Mutations in an antibody Fv against a cyclophilin-like protein

The antibody covers a patch of strands and loops on a cyclophilin-like domain-containing protein from Paenibacillus sp. Soil522, a surface mixing aromatic rings, charged side chains and exposed backbone. All structures and outcomes here come from computation, and none from experiment.

Target sequence: MIKLILDNEEIIVSMYDNPTSRDLVSMLPLTLSFEEFAGKEKISYLSRKLSTESAPLNGPSVGDFAYYSPWGNLAIFYKDSGTAGNGLIVLGEIKSGKEHLANVRENFTLTIERMD

Starting Fv: VH: QVQLKESGPGLVAPSQSLSITCTVSGFSLTIYFMNWVRQPPEKGLEWLGMIGRFGETVYNSALKSRLSITKDNSKSQVFLKMNSLQTDDTARYYCAMQKGNRGLNYWGQGTLVTVSA VL: NIMMTQSPSSLAVSAGEKVTMSCKSSQSLLNKTHNLYFLAWYQQKPGQSPKLLIYWASYRASGVPDRFTGSGSGTDFTLTINSVQTEDLAVYYCHQDYSGGTFGGGTKLEIK

The predicted pose of the binder on its target:
């Protein structure tokens, strides 16, 4: 489990166990600027690539927390998503609090932390 | 304020190499992709290649054997090198900024390179 | 490289008229992950650097007047100027960045 903190609100994400999700968790805590992408995603560019070995061919689905390797960004799918495509690695899914993202129209900052 | 400025040699002899520097400010090369585009006099735009956030390069396949794009993130500079110049390589050379596949939203003014004996 | 074909190569219209120009790619520009076409339109006025008008086939770049409209899907794309202004005198280029990059040959717009 990890939490994404937006102002005073918490968004809880259940993390899958794969090399890419473990690599992201190894970087936590992070404070990242997120931006709107095409009215469907909130994205943030990471400072480095994540490990992408043996990536699952899942998603995207609404509620997914993912990494898009071609651009090196995190992606949170909060609305209608596309179809399965190359380079997307789903890291986890939002369990609660996703409604806090849908109303944010401008750039915003998330603090990403482990939940112990 | 986003700014991009190309600096090149102006005049180059045939068979020599071209080196152009794009100096940027107002954004980070660790976030944005950089592209090189040229335009021969009174002709259309030709994409040369790009360098990604982590130094990955993609080149125009017709020119790939003659091109090298590199960058120095700490100096905010992107470099274009082109070998074996011919007179039809005479063009205005632009650098341009890109975030993801959202088009080339900021362009330098370009620098004219003339290849003449 | 993906081939990009623009038509017409040039046209002339009166101010206030509607203009439509075509761009065709040799293969689909659809990114399936994002459900977006990686096709952009640029305006280049005489003596100036190109300016981004449209990205993802139909998304207007910041500060671009709403008379400029991009449309299309798959391999067929259109730029429309609903009421041409005298300052719209330019060459218009389409560009794909789905795989590498390729510009079309351009459409020169003249105002009568």
């Amino acid at each position: 489990m990890i939490k994404l903190i937006l102002d005073n609100e918490e968004i809880i994400v259940s993390m899958y166990d794969n090399p890419t999700s473990r690599d992201l968790v190894s970087m936590l805590p992070l404070t990242l600027s997120f931006e709107e992408f095409a009215g469907k995603e909130k994205i943030s560019y990471l400072s480095r690539k994540l490990s992408t070995e043996s990536a699952p061919l899942n998603g995207p689905s609404v509620g997914d927390f993912a990494y898009y390797s071609p651009w090196g960004n995190l992606a949170i799918f909060y609305k209608d998503s596309g179809t399965a495509g190359n380079g997307l690695i789903v890291l986890g899914e939002i369990k609660s609090g996703k409604e806090h993202l849908a109303n944010v129209r401008e750039n915003f900052t998330l603090t990403i932390e482990r939940m112990d | 304020q986003v700014q991009l400025k190309e600096s090149g040699p102006g005049l180059v002899a045939p068979s020599q190499s071209l080196s152009i520097t794009c100096t940027v400010s107002g954004f980070s090369l660790t976030i944005y992709f950089m592209n090189w585009v040229r335009q021969p006099p009174e002709k259309g735009l030709e994409w040369l290649g790009m360098i990604g956030r982590f130094g990955e390069t993609v080149y125009n396949s017709a020119l790939k054997s003659r091109l090298s794009i590199t960058k120095d993130n700490s100096k905010s500079q992107v470099f274009l090198k082109m070998n074996s110049l011919q007179t039809d390589d005479t063009a205005r050379y632009y650098c341009a900024m890109q975030k993801g596949n959202r088009g080339l939203n900021y362009w330098g003014q370009g620098t004219l390179v003339t290849v003449s004996a | 490289n993906i081939m990009m074909t623009q038509s017409p190569s040039s046209l002339a219209v009166s101010a206030g008229e509607k203009v439509t120009m075509s761009c065709k790619s040799s293969q689909s520009l659809l990114n399936k992950t994002h459900n977006l076409y990686f096709l952009a339109w640029y305006q280049q006025k005489p003596g100036q650097s190109p300016k981004l008008l449209i990205y993802w086939a139909s998304y207007r770049a910041s500060g671009v007047p709403d008379r400029f409209t991009g449309s299309g899907s798959g391999t067929d794309f259109t730029l429309t100027i609903n009421s041409v202004q005298t300052e719209d005198l330019a060459v218009y280029y389409c560009h794909q960045d789905y795989s590498g990059g390729t510009f079309g040959g351009g459409t020169k717009l003249e105002i009568k």

Numbering is sequential along each chain. Antibody residues are marked heavy or light, and all others belong to the target. Each variant is built on, and compared with, the best design so far, called the baseline.

The first variant combines heavy Arg53 to Lys with light Tyr59 to Ile. The arginine packs against Tyr45 and hydrogen-bonds to the backbone of Leu46, Trp71 and Gly72, while the tyrosine grazes Ala38. The pair is predicted to destabilize the complex severely, and no reliable pose emerges. Lysine keeps the charge but probably cannot reproduce arginine's spread of hydrogen bonds, although either mutation could contribute.

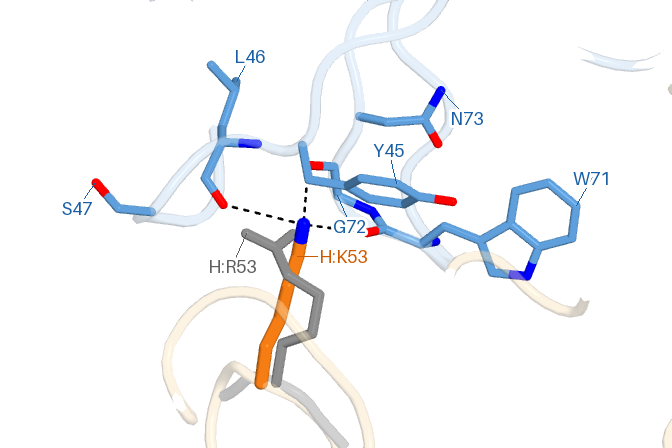
Heavy Arg53 to Lys near Tyr45, Leu46, Trp71 and Gly72, with the old side chain gray, the new one orange and target residues blue. These views use one predicted model apiece and draw its polar contacts as dashes; the text follows the consensus of the predictions, so the two can differ.

Heavy Glu56 to Asp shortens a CDR-H2 side chain with no lasting target contact. Predicted binding is essentially unchanged. Aspartate makes no lasting contact either, and the baseline stays.

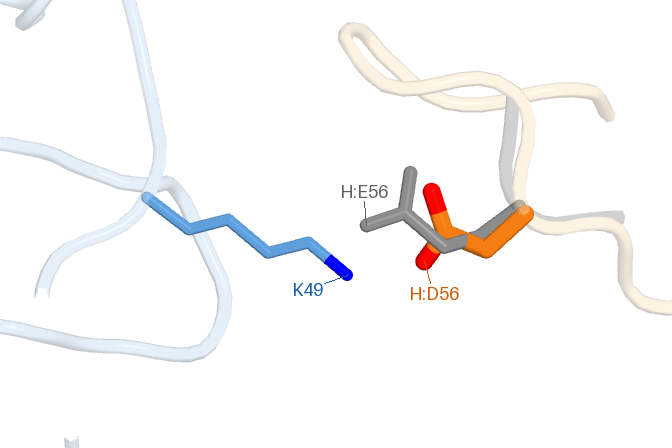
Heavy Glu56 to Asp, shown with Lys49.

Heavy Arg102 to Trp comes with light Asn31 to Leu. The arginine forms a salt bridge with Glu35 and lies against Phe37, and the asparagine hydrogen-bonds to Tyr68. This variant is expected to be a far weaker binder. Its placement is uncertain, plausibly because both polar interactions are removed at once.

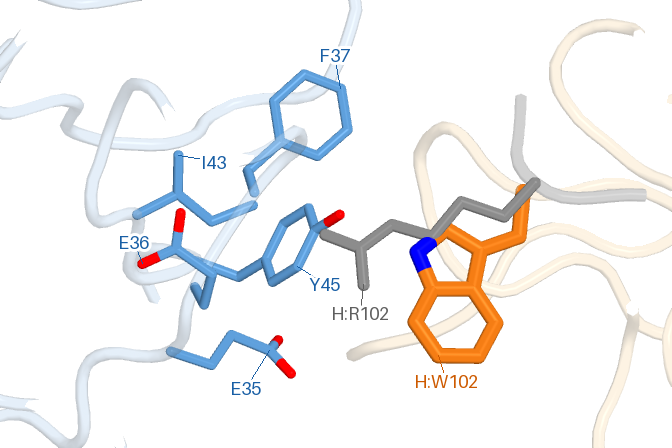
Heavy Arg102 to Trp near Glu35 and Phe37.

Heavy Arg53 to Asn again alters the residue bonded to the target backbone, now alongside light Asn35 to Leu, at a position skimming Lys40 and Gly82. The result is a much poorer predicted binder, without a dependable pose. Asparagine may be too short to span arginine's partners, though the leucine's effect cannot be separated.

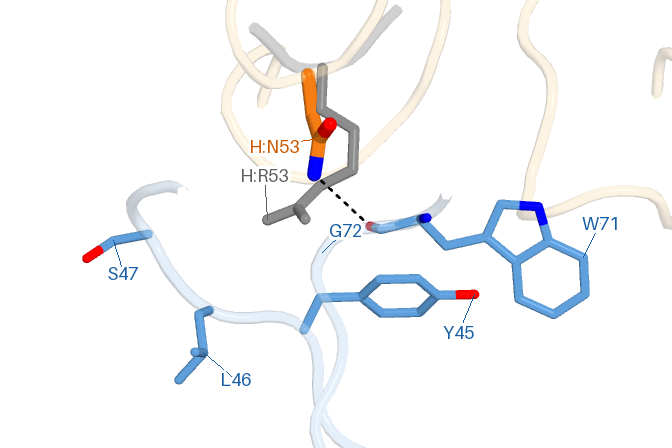
Heavy Arg53 to Asn near Tyr45, Leu46, Trp71 and Gly72.

Heavy Asn101 to Gly removes a CDR-H3 side chain that packs against Trp71 and hydrogen-bonds to it. The mutation is predicted to stabilize the complex and enters the baseline. Glycine only brushes Trp71, but light Lys32 now packs on Ala84, and light Thr33 bonds to the backbone of Ala84 and Asn86. Removing bulk may let the Fv settle more favorably.

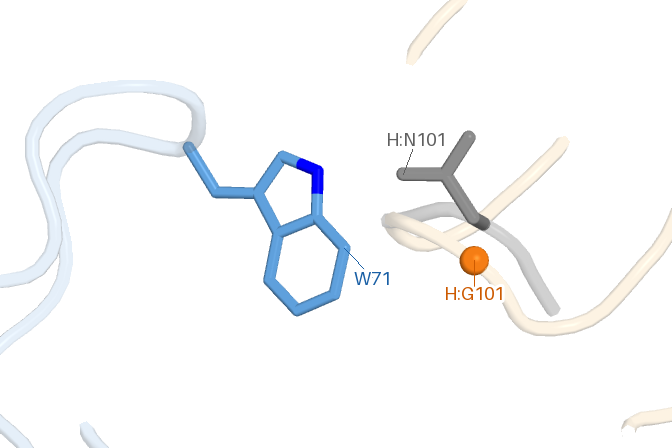
Heavy Asn101 to Gly beside Trp71.

Heavy Gly52 to Lys is paired with light Thr33 to Val. The glycine has no stable contact, whereas the threonine packs on Tyr68 and Leu88 and bonds to the backbone of Gly82, Ala84 and Asn86. This variant is predicted to bind more tightly, and both mutations are kept. Valine adds packing on Gly85 while giving up the Ala84 and Asn86 bonds, and the lysine finds no regular partner. A nonpolar group may suit the Tyr68 and Leu88 surface, but neither mutation is tested alone.

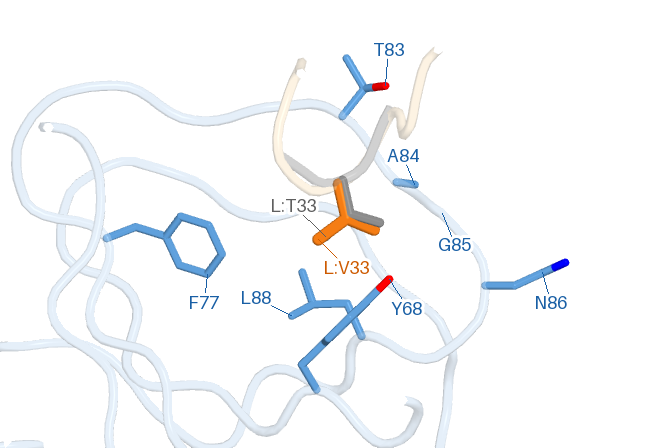
Light Thr33 to Val among Tyr68, Gly85 and Leu88.

Heavy Arg53 to Tyr puts a ring at the site beside Tyr45 and the Leu46 backbone, while light Tyr59 to Pro changes the marginal Ala38 contact. Much weaker binding is predicted. The new tyrosine packs on Tyr45 and Trp71 and retains the Trp71 and Gly72 backbone bonds, but misses Leu46. Heavy Ile31 also leaves Tyr45, and heavy Glu56 gains a salt bridge to Lys49. The ring may displace its neighbors, or the proline may distort CDR-L2.

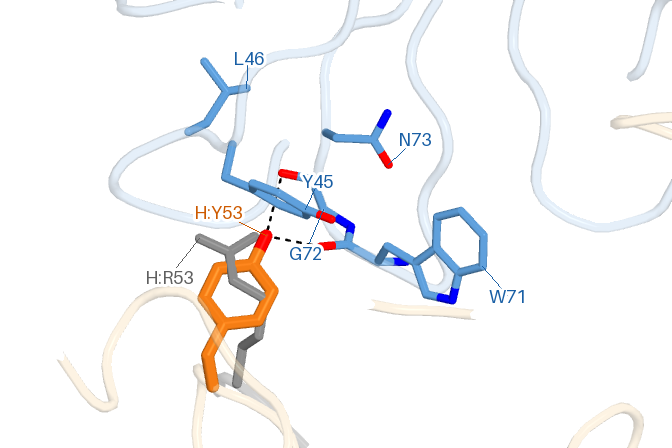
Heavy Arg53 to Tyr near Tyr45, Leu46, Trp71 and Gly72.

Light Asn35 to Ser and light Leu36 to Val shrink adjacent CDR-L1 residues. The first makes a backbone hydrogen bond to Lys40, and the second rests on Phe37 and Ala38. Together they give a poorer predicted binder. Serine keeps its bond, but valine scarcely reaches Ala38, and the backbone bonds from light Val33 to Gly82 and light His34 to Lys40 disappear. Leucine's reach may help seat the loop.

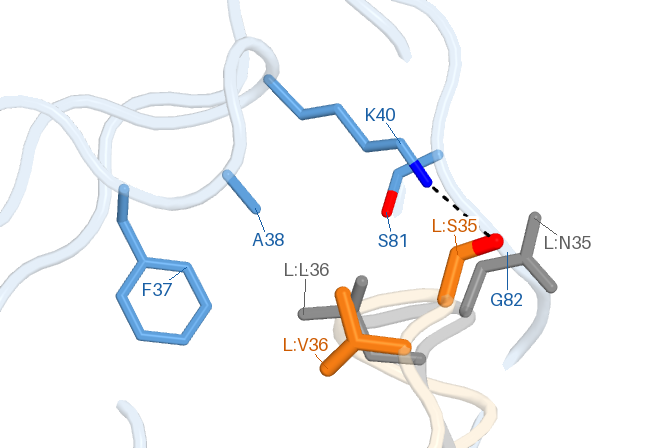
Light Asn35 to Ser and light Leu36 to Val near Phe37, Ala38 and Lys40.

Heavy Gly100 to Pro accompanies light Asp97 to Ser. The glycine lightly touches Phe37, Tyr45 and Trp71, and the aspartate has no persistent contact. The variant is expected to be a stronger binder and becomes the baseline. Proline packs against Tyr45 and Trp71, while serine stays clear of the target. Light Val33 gains a backbone bond to Ser81, and light His34 loses its bond to Glu41. Proline's rigid ring plausibly suits the aromatic faces, though the serine may share the credit.

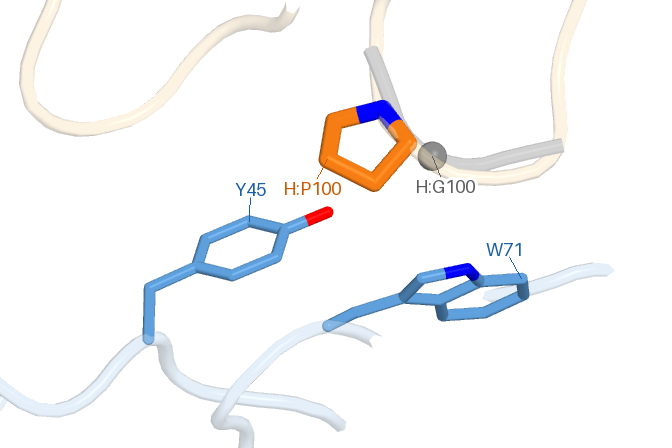
Heavy Gly100 to Pro beside Tyr45 and Trp71.

Heavy Ile31 to Met and heavy Pro100 to Leu change two residues packed on Tyr45, the proline also meeting Trp71. They are predicted to destabilize the complex. Leucine still touches both rings, but methionine only skims Tyr45, and heavy Lys99 and heavy Arg102 lose their salt bridges to Glu35. Proline may therefore help hold CDR-H3 in shape.

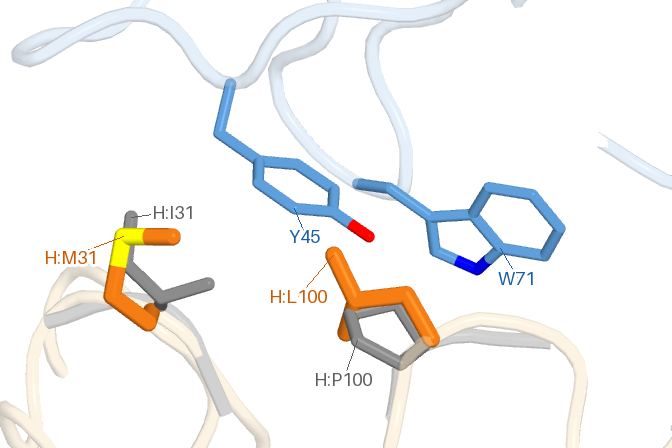
Heavy Pro100 to Leu and heavy Ile31 to Met near Tyr45 and Trp71.

Heavy Phe54 to Arg replaces a ring lying along Ser47, Arg48 and Lys49, and light Asn35 to Asp changes the residue whose backbone bonds to Lys40. This combination is predicted to bind far more weakly. Aspartate forms a salt bridge with Lys40, but arginine trades the ring's packing for a bond to the Ser69 backbone, and heavy Lys99 loses Glu35. Repulsion from Arg48 and Lys49 is one possible cause.

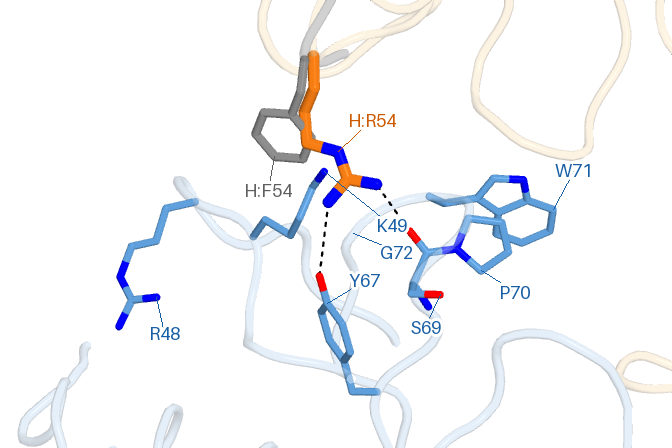
Heavy Phe54 to Arg near Arg48, Lys49 and Ser69.

Light Lys32 to Ser alters a residue joined to Thr83 backbone to backbone. The variant is expected to bind about as well as the baseline, which is retained. The bond survives, so the side chain seems to matter little.

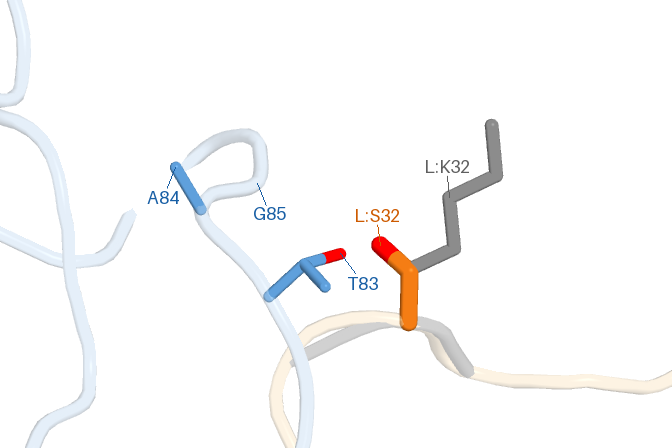
Light Lys32 to Ser beside Thr83.

Heavy Phe33 to Met is combined with light His34 to Glu. Both original rings pack on Trp71, and the histidine also meets Phe37 and Tyr68 and makes a backbone bond to Lys40. A weaker binder is expected. Methionine has no consistent contact, while glutamate loses Tyr68 and sits close to Glu41. Lost packing and charge repulsion could both contribute.

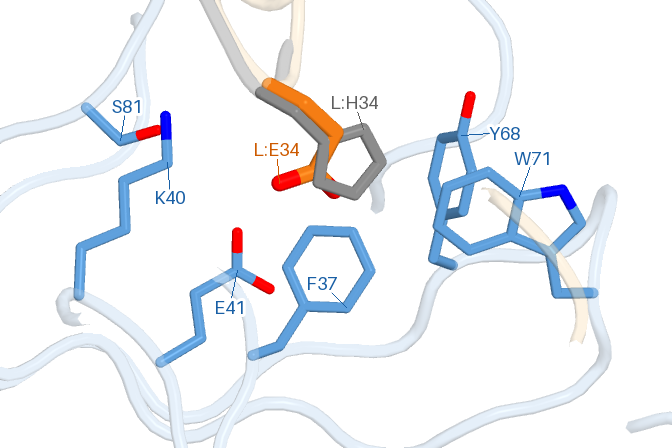
Light His34 to Glu among Phe37, Glu41, Tyr68 and Trp71.

Heavy Gly101 to Asn restores the starting residue where glycine brushes Trp71, together with light Lys32 to Ser at the Thr83 backbone contact. The predicted destabilization is large. Asparagine packs on Trp71, serine keeps its bond, and light His34 regains Glu41, so the contacts do not explain the loss. Since the serine alone changes little, the asparagine is the likely cause.

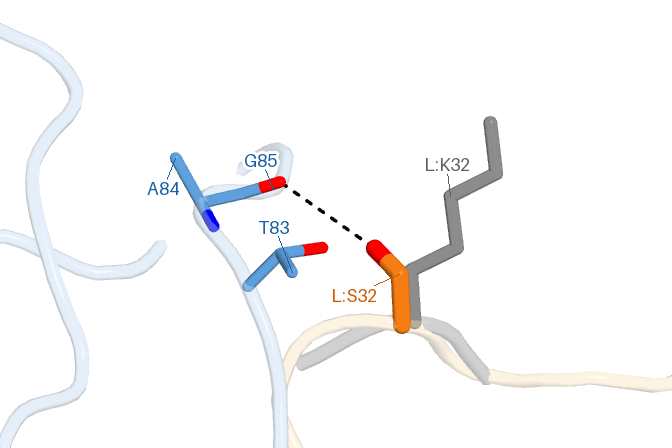
Light Lys32 to Ser, shown with Thr83, Ala84 and Gly85.

Light His34 to Thr and light Leu36 to Ile change two residues on Phe37, the first also touching Tyr68, Trp71 and Lys40, the second Ala38. This is a far poorer predicted binder. Isoleucine preserves its contacts, but threonine loses Tyr68 and Lys40, and light Val33 loses its bonds to Ser81 and Gly82. Two β-branched replacements may reshape CDR-L1.

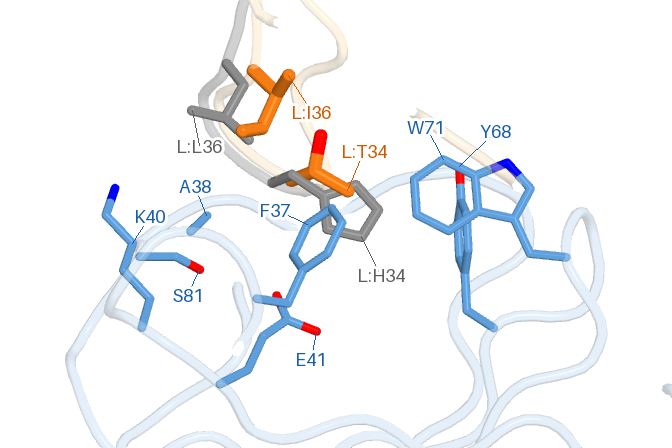
Light His34 to Thr and light Leu36 to Ile near Phe37, Ala38, Tyr68 and Trp71.

Heavy Phe33 to Arg and heavy Arg53 to Asn replace the ring on Trp71 and the side chain linking Tyr45 with the nearby backbone. The variant is predicted to bind much more weakly. The new arginine bonds to the Pro70 backbone, while asparagine retains only the Trp71 backbone bond. These isolated bonds apparently cannot replace the original packing and network.

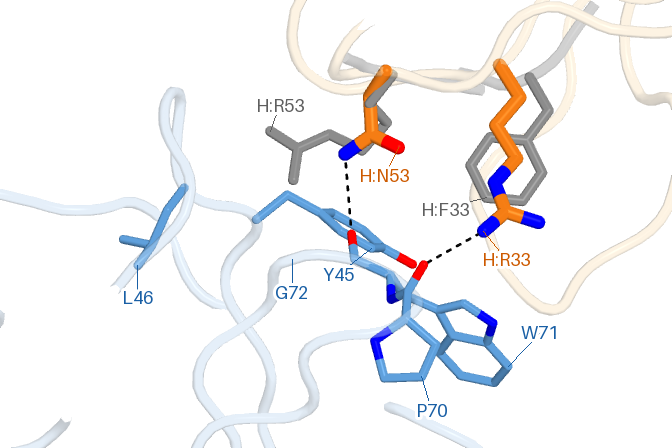
Heavy Arg53 to Asn and heavy Phe33 to Arg near Tyr45, Pro70 and Trp71.

The best design carries heavy Gly52 to Lys, Gly100 to Pro and Asn101 to Gly, plus light Thr33 to Val and Asp97 to Ser. It is expected to be a far stronger binder than the start, and its interface is modelled with confidence.

Final Fv: VH: QVQLKESGPGLVAPSQSLSITCTVSGFSLTIYFMNWVRQPPEKGLEWLGMIKRFGETVYNSALKSRLSITKDNSKSQVFLKMNSLQTDDTARYYCAMQKPGRGLNYWGQGTLVTVSA VL: NIMMTQSPSSLAVSAGEKVTMSCKSSQSLLNKVHNLYFLAWYQQKPGQSPKLLIYWASYRASGVPDRFTGSGSGTDFTLTINSVQTEDLAVYYCHQSYSGGTFGGGTKLEIK

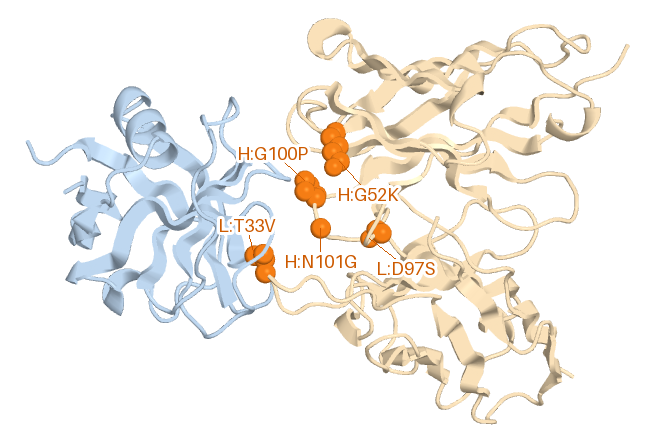
The whole final complex, with the target pale blue, the binder pale orange and side chains that differ from the start as orange spheres.

The predictions favor close packing on this target's aromatic residues, supported by backbone hydrogen bonds. Tyr45 and Trp71 are covered by heavy Ile31, Phe33 and Pro100, with glycine preferred over asparagine at heavy 101. Heavy Arg53 bonds to the neighboring backbone, heavy Phe54 lies along Ser47 to Lys49, and positive side chains at heavy 99 and 102 pair with Glu35. In the light chain, the favored arrangement has Asn31 bonded to Tyr68, a small nonpolar residue at 33 against Tyr68 and Leu88, His34 among the aromatic rings, and Leu36 reaching Phe37 and Ala38.

The predictions argue against replacing heavy Arg53, trading interface rings for flexible or charged side chains, shortening light Leu36, and placing like charges beside Glu41 or Arg48 and Lys49. Those cautions come from paired mutations, so the individual assignments remain inferences.